User: The target is a DUF6194 domain-containing protein from Pseudonocardia: MDIASIRQHIVDTHPGTSVLEAHGDLYFVHDPARDLPPERQLPWATIVTSDAHDTASRLDRPGVFRLNLGLPKALFADLWPDDAEHDPTALDVLVPHPVYGPMHWVAVLNPDTTWPAVRDLLAHAHALAERKYANASRRRDGA

The starting binder is a nanobody: QVQLQESGGGLVQPGGSLRLSCAASGTGYLPLGMGWYRQAPGKERELVASIFRKSLIKYAESVEGRFTISRDNVKNTLYLQMNSLKPEDTAMYYCRDNEDESWGQGTQVTVSS

Here is the predicted structure of the unmutated complex.
């Protein structure tokens, strides 16, 4: 899977998703009314292409990119029930996000054979974003 | 639930600088999407700057080029570096977790000669 195909899949299959671009990176935000102010445009998935923000995955290699997504805590725990070490530089391997894993984010470089599993995880990440959006709307309405 | 505590406010002359800090506790992590807000007497609370992780940085037009938002994931602290301060920057400054919409208690910044 390349960046263009992953972007198209995310947008086509996850209603309300907007794409923000900044410095060569892609940020996927749940904004179904397309009216969120910047501070509420909270990405649920990202594609990063450089080491500008962290160097854990060695994104300085030609054609290498990292897809990142935020999961529900329980699902994250099911993926890695043991304290195994992970190689965040490995291609086509699902790992805890090397920086934001404690916040239940996961990462994969250039998903290929992992793409079917990553696709299913993207659906869970989007559903979590929808729940957070709905909860925030209730708080603003006085709930 | 994250607990947020601002510090670093004070009295400063026009043209001066201050660095605000916002320490996060309760969850062990600094929230991913955060912002600095301010409220002057008799005015609505307004966004000063927002950040997601170390990116997607946005500034209010009135502070762009003078203020810098940043975060330290080791210290779990959000910063606002304020340079070239003006009297109109006088306000109570708040940090906020933009996901769960929780607020700090605020720190006063006063710019006067």
């Amino acid at each position: 899977m390349d960046i263009a195909s992953i972007r198209q899949h995310i947008v086509d299959t996850h209603p309300g998703t907007s794409v923000l671009e900044a410095h060569g990176d892609l940020y996927f935000v749940h904004d179904p009314a397309r009216d969120l102010p910047p501070e509420r445009q909270l990405p649920w998935a990202t594609i990063v292409t450089s080491d500008a923000h962290d160097t854990a995955s060695r994104l300085d290699r030609p054609g290498v990119f990292r897809l990142n997504l935020g999961l529900p805590k329980a699902l994250f725990a099911d993926l890695w029930p043991d304290d195994a070490e992970h190689d965040p530089t490995a291609l086509d391997v699902l790992v805890p996000h090397p920086v934001y894993g404690p916040m239940h984010w996961v990462a994969v470089l250039n998903p290929d054979t992992t793409w079917p599993a990553v696709r299913d995880l993207l659906a869970h990440a989007h559903a979590l974003a929808e729940r957070k959006y709905a909860n925030a709307s209730r708080r603003r309405d006085g709930a | 639930q994250v607990q947020l505590q601002e510090s670093g406010g004070g009295l400063v002359q026009p043209g001066g600088s201050l660095r605000l800090s916002c320490a996060a506790s309760g969850t062990g992590y600094l929230p991913l999407g955060m912002g600095w807000y301010r409220q002057a007497p008799g005015k609505e609370r307004e966004l000063v700057a927002s950040i997601f992780r170390k990116s997607l940085i946005k500034y209010a037009e009135s502070v762009e080029g003078r203020f810098t938002i940043s975060r330290d994931n080791v210290k779990n602290t959000l910063y606002l570096q304020m340079n070239s301060l003006k009297p109109e920057d006088t306000a109570m400054y708040y940090c906020r977790d933009n996901e769960d919409e929780s607020w700090g208690q605020g720190t006063q910044v006063t710019v006067s000669s």

Where do they meet?

Model: Numbering runs sequentially along each chain, without an antibody scheme. The binder's CDR1 and CDR2 cover a largely hydrophobic target surface including Y27, P43, Y100, P102, M103 and W105. CDR3 reaches the target's E39, L42, K132, R139 and R140. All structures and binding effects here are computed rather than measured.

User: Does R53I+N98S weaken binding?

Model: No, it is predicted to strengthen it. In CDR2, I53 keeps arginine's contact with target Y100 but loses W105. In CDR3, where asparagine rests against target E39, S98 hydrogen-bonds to that residue's backbone and touches L42. Binder R96 also stops sitting near the like-charged target R140, although binder E101 loses its salt bridge there. Either mutation could be responsible, and both enter the parent sequence, the best design so far.

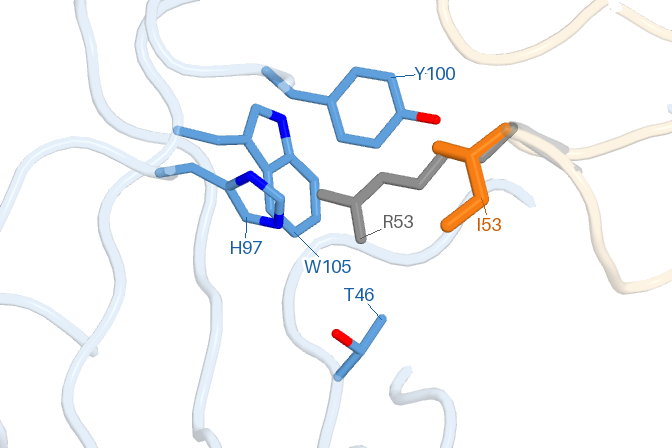
R53I near target T46, H97, Y100 and W105, with the old side chain gray, the new one orange and target residues blue. The close-ups each come from a single predicted structure, whose polar contacts are dashed; the text counts only contacts that most of the models share.

User: Does L56F+S98G weaken or strengthen the association?

Model: It is predicted to weaken it greatly, with no reliable placement of the binder. In the parent, CDR2's L56 lies against target Y27 and P43. Phenylalanine adds bulk there, while glycine removes serine's hydroxyl and loosens CDR3. Their effects cannot be separated.

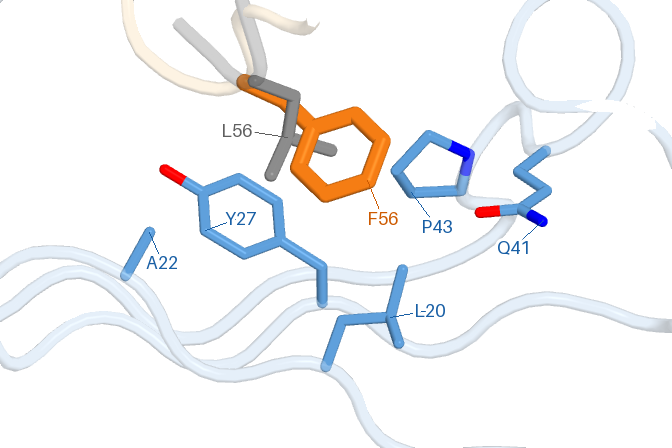
L56F with target L20, A22, Y27, Q41 and P43.

User: After L32F, how well does the nanobody bind?

Model: Probably far less well, and no dependable complex emerges. CDR1's L32 nestles against target Y100, M103 and W105, where a rigid ring may not fit.

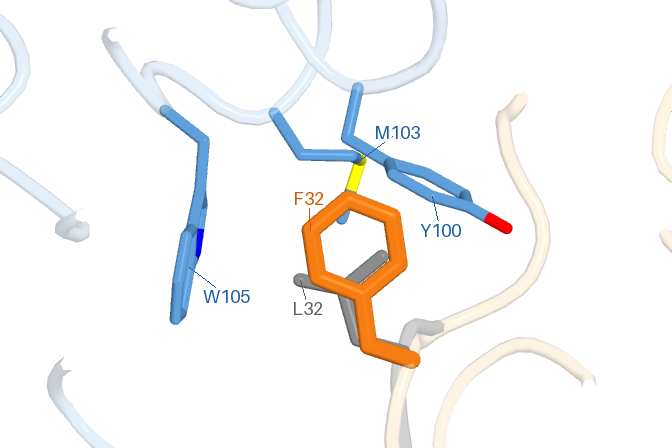
L32F, overlaid on the parent's pose, with target Y100, M103 and W105.

User: What does E99Q do to binding?

Model: Decline, predicted to be steep. CDR3's E99 touches target L42 and forms a salt bridge with K132. Glutamine has a similar shape but no charge, and the pose becomes uncertain, suggesting that the charge pair matters.

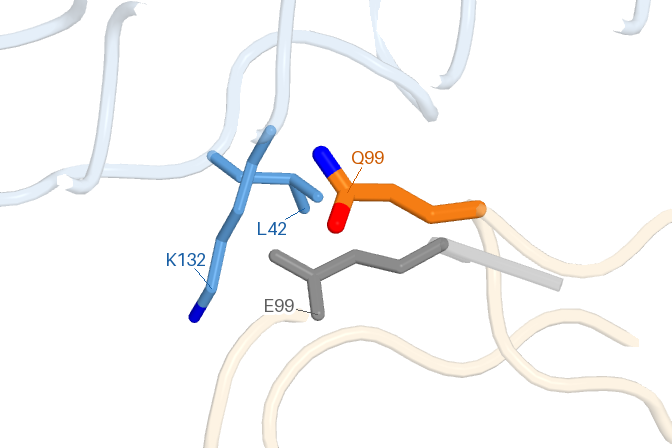
E99Q with target L42 and K132.

User: Does Y29F bind more tightly than the parent sequence?

Model: Yes, it is predicted to. This CDR1 ring keeps its contacts with target P102 and M103 and adds Y100. Losing the hydroxyl may let it settle better onto that nonpolar patch. F29 is carried forward.

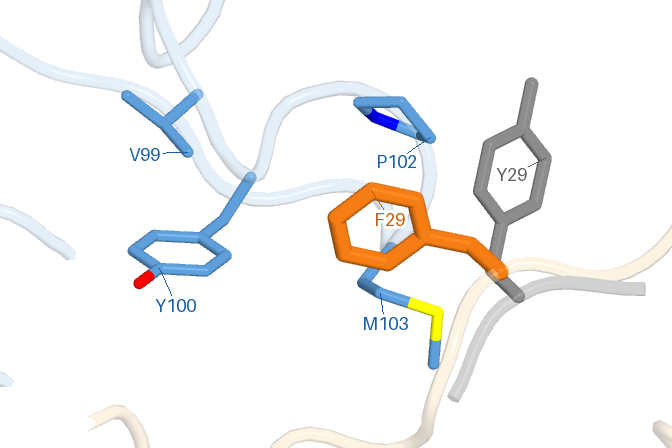
Y29F with target V99, Y100, P102 and M103.

User: Suppose L32Y is introduced. What happens to binding?

Model: It probably weakens sharply, and the model cannot place the binder with confidence. As with phenylalanine, the space leucine fills beside target Y100, M103 and W105 seems unsuited to a ring.

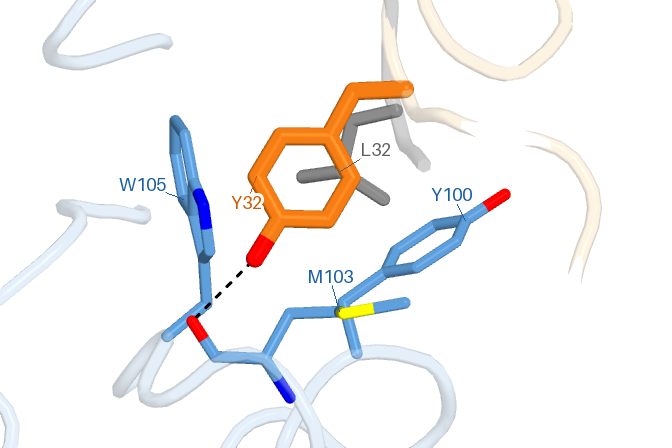
L32Y with target Y100, M103 and W105.

User: Does L32N+L56F weaken binding?

Model: Yes, greatly in the prediction, leaving no trustworthy pose. Asparagine puts a polar amide into L32's hydrophobic surroundings, while phenylalanine enlarges a side chain that now touches target L20, Y27 and P43. Either could be at fault.

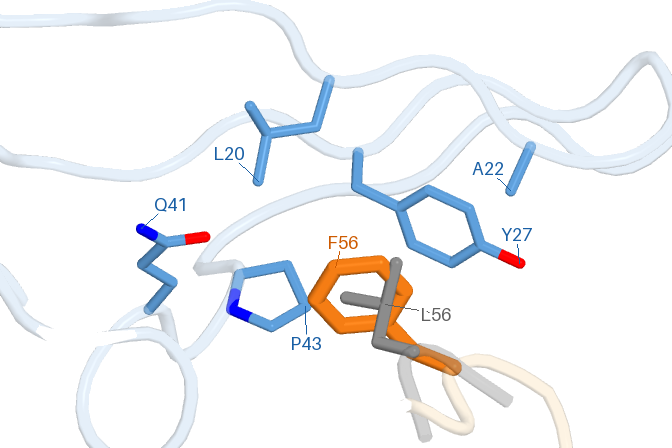
L56F beside target L20, A22, Y27, Q41 and P43.

User: Does E101G weaken or strengthen the association?

Model: Neither, by the prediction. CDR3's E101 leans on target R139, which glycine only grazes. Binder S98 also loses its hydrogen bond to the target E39 backbone, so neither interaction looks essential. The parent sequence stays.

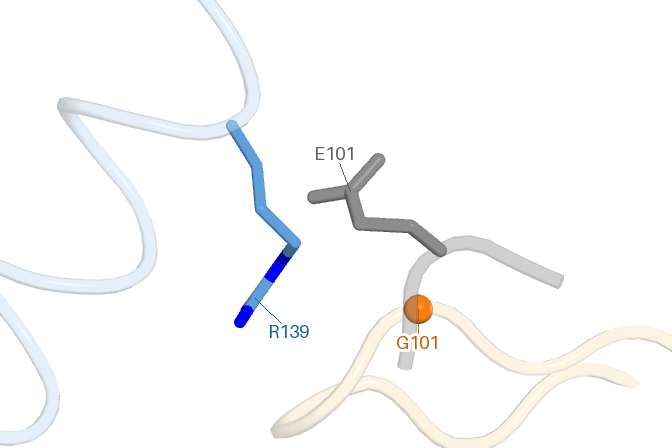
E101G with target R139.

User: How well does the binder do after L56F+K58R?

Model: It probably binds much less well. F56 still touches target L20, Y27 and P43, neighboring R58 meets P38 as lysine does, and binder S55 gains contact with target H53. These contacts don't explain the drop. L56F recurs in poorly performing variants, which makes it a suspect, but this step doesn't isolate it.

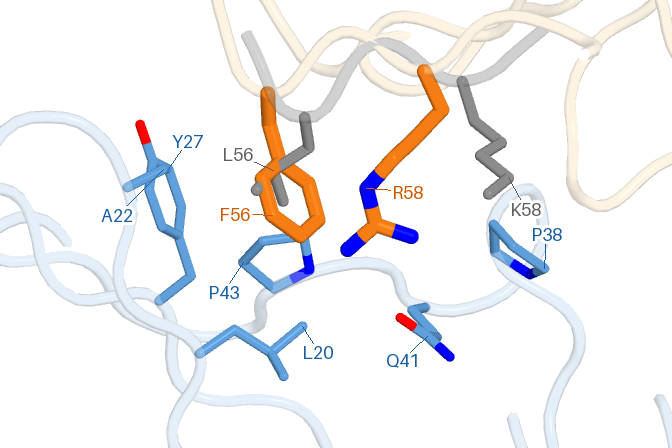
L56F+K58R with target L20, A22, Y27, P38, Q41 and P43.

User: What is the consequence of F52Y+I53L?

Model: Decline, a large predicted one, without a credible complex. In the parent's CDR2, F52 sits against target P43 and W105, and I53 against Y100. A buried hydroxyl or the shifted branching might disturb that fit, but the pair doesn't reveal which.

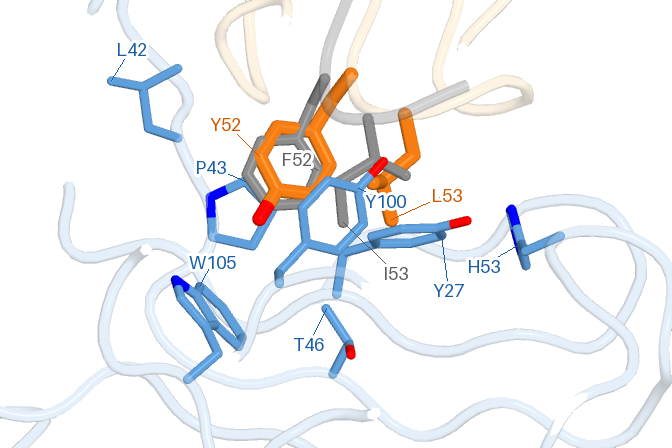
F52Y+I53L with target Y27, L42, P43, T46, H53, Y100 and W105.

User: Does I53M bind more tightly than the parent sequence?

Model: Yes, tighter binding is expected. Methionine keeps target Y100 and recovers W105, while binder S55 picks up target H53. Its flexible chain plausibly offers the original arginine's reach across both rings without the charge. M53 joins the parent sequence.

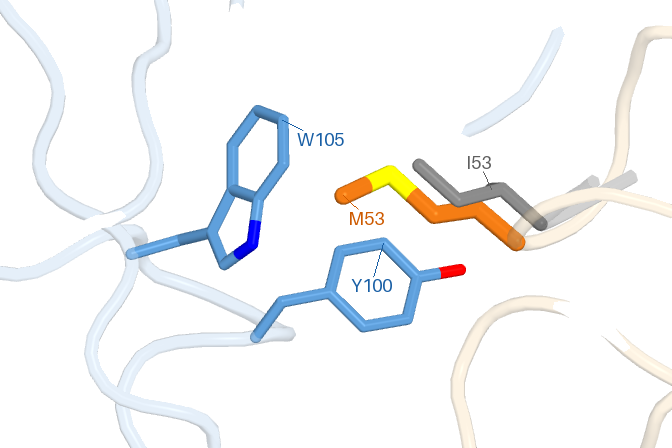
I53M with target Y100 and W105.

User: Suppose S55L goes in. What happens?

Model: Binding probably weakens. Leucine keeps this CDR2 position against target Y27 and H53 but cannot make serine's hydrogen bond to Y27, and binder L56 loses target L20. A small polar side chain seems to suit the spot better.

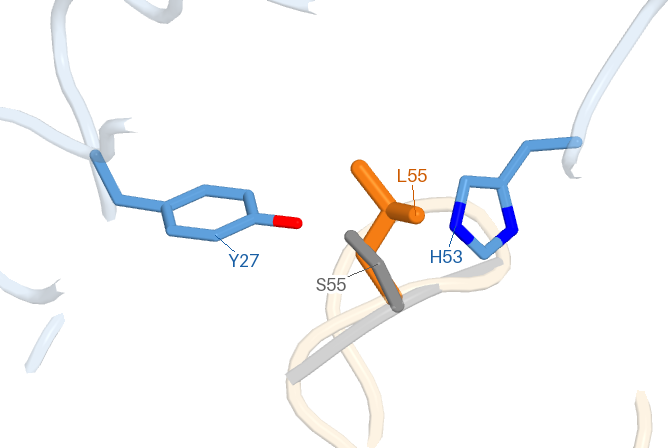
S55L with target Y27 and H53.

User: Does E101M weaken binding?

Model: No, predicted binding looks unaffected. Methionine rests on target R139 much as glutamate does. Together with the glycine result, this suggests that neither charge nor size matters much here. The parent keeps E101.

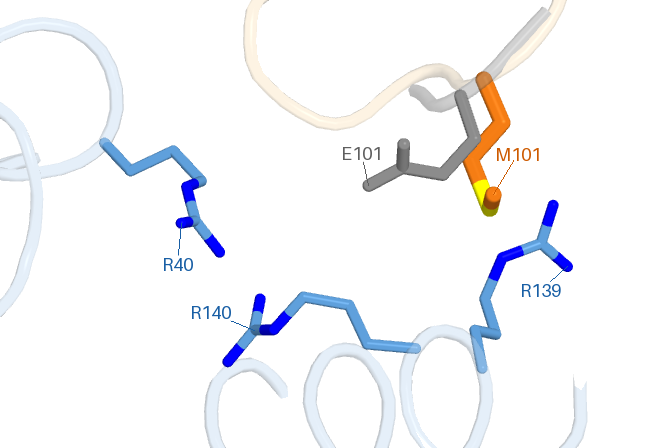
E101M with target R40, R139 and R140.

User: Does L56I weaken or strengthen the association?

Model: It is predicted to weaken it substantially. Isoleucine retains target Y27 and P43 but misses L20. Binder S55 loses its hydrogen bond to Y27, though binder F52 gains target L42. Since the two side chains are the same size, shape appears to be what counts.

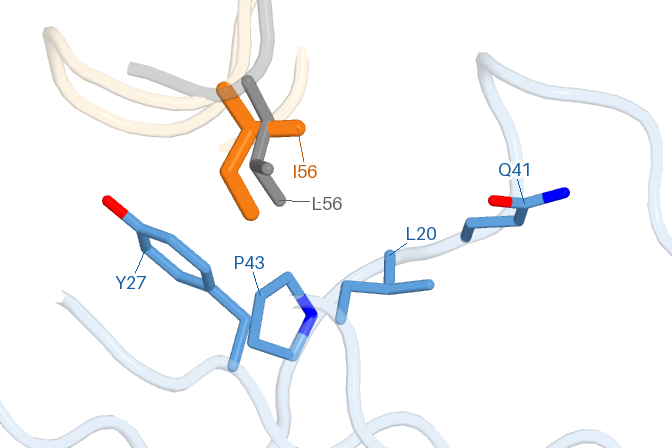
L56I with target L20, Y27, Q41 and P43.

User: After L56W, how well does it bind?

Model: Probably far less well. Tryptophan keeps target L20, Y27 and P43, adds A22 and hydrogen-bonds to the Q41 backbone, while binder S55 no longer packs against Y27. The contacts alone don't account for so large a loss, though the bulky ring may strain the local fit.

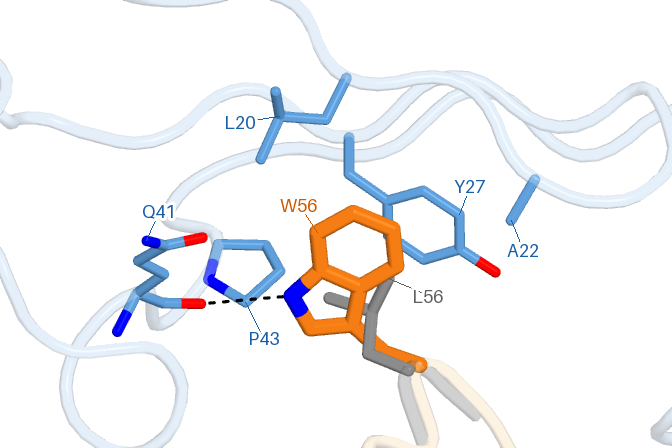
L56W with target L20, A22, Y27, Q41 and P43.

User: Which design is best overall?

Model: The one carrying Y29F+R53M+N98S. It has a confidently modelled interface and is predicted to bind far better than the starting nanobody.

Its sequence is: QVQLQESGGGLVQPGGSLRLSCAASGTGFLPLGMGWYRQAPGKERELVASIFMKSLIKYAESVEGRFTISRDNVKNTLYLQMNSLKPEDTAMYYCRDSEDESWGQGTQVTVSS

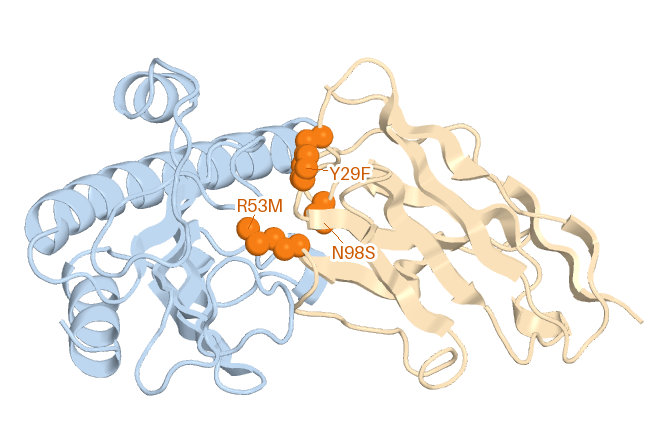
The final complex, with the target pale blue, the binder pale orange and side chains that differ from the start as orange spheres.

User: What does this target want from a binder?

Model: The predictions favor closely fitted nonpolar side chains over the target's Y100, P102, M103 and W105: phenylalanine at binder position 29, leucine at 32 and methionine at 53, with F52 spanning target P43 and W105. They also favor leucine at 56 against target L20, Y27 and P43, serine at 55 to hydrogen-bond with Y27, and a negative charge at 99 opposite target K132. Serine at 98 fits beside target E39, though its own contribution is unresolved, and position 101 looks tolerant.

They disfavor aromatic rings at 32, isoleucine, tryptophan and possibly phenylalanine at 56, leucine in place of the hydrogen-bonding S55, and neutralizing E99.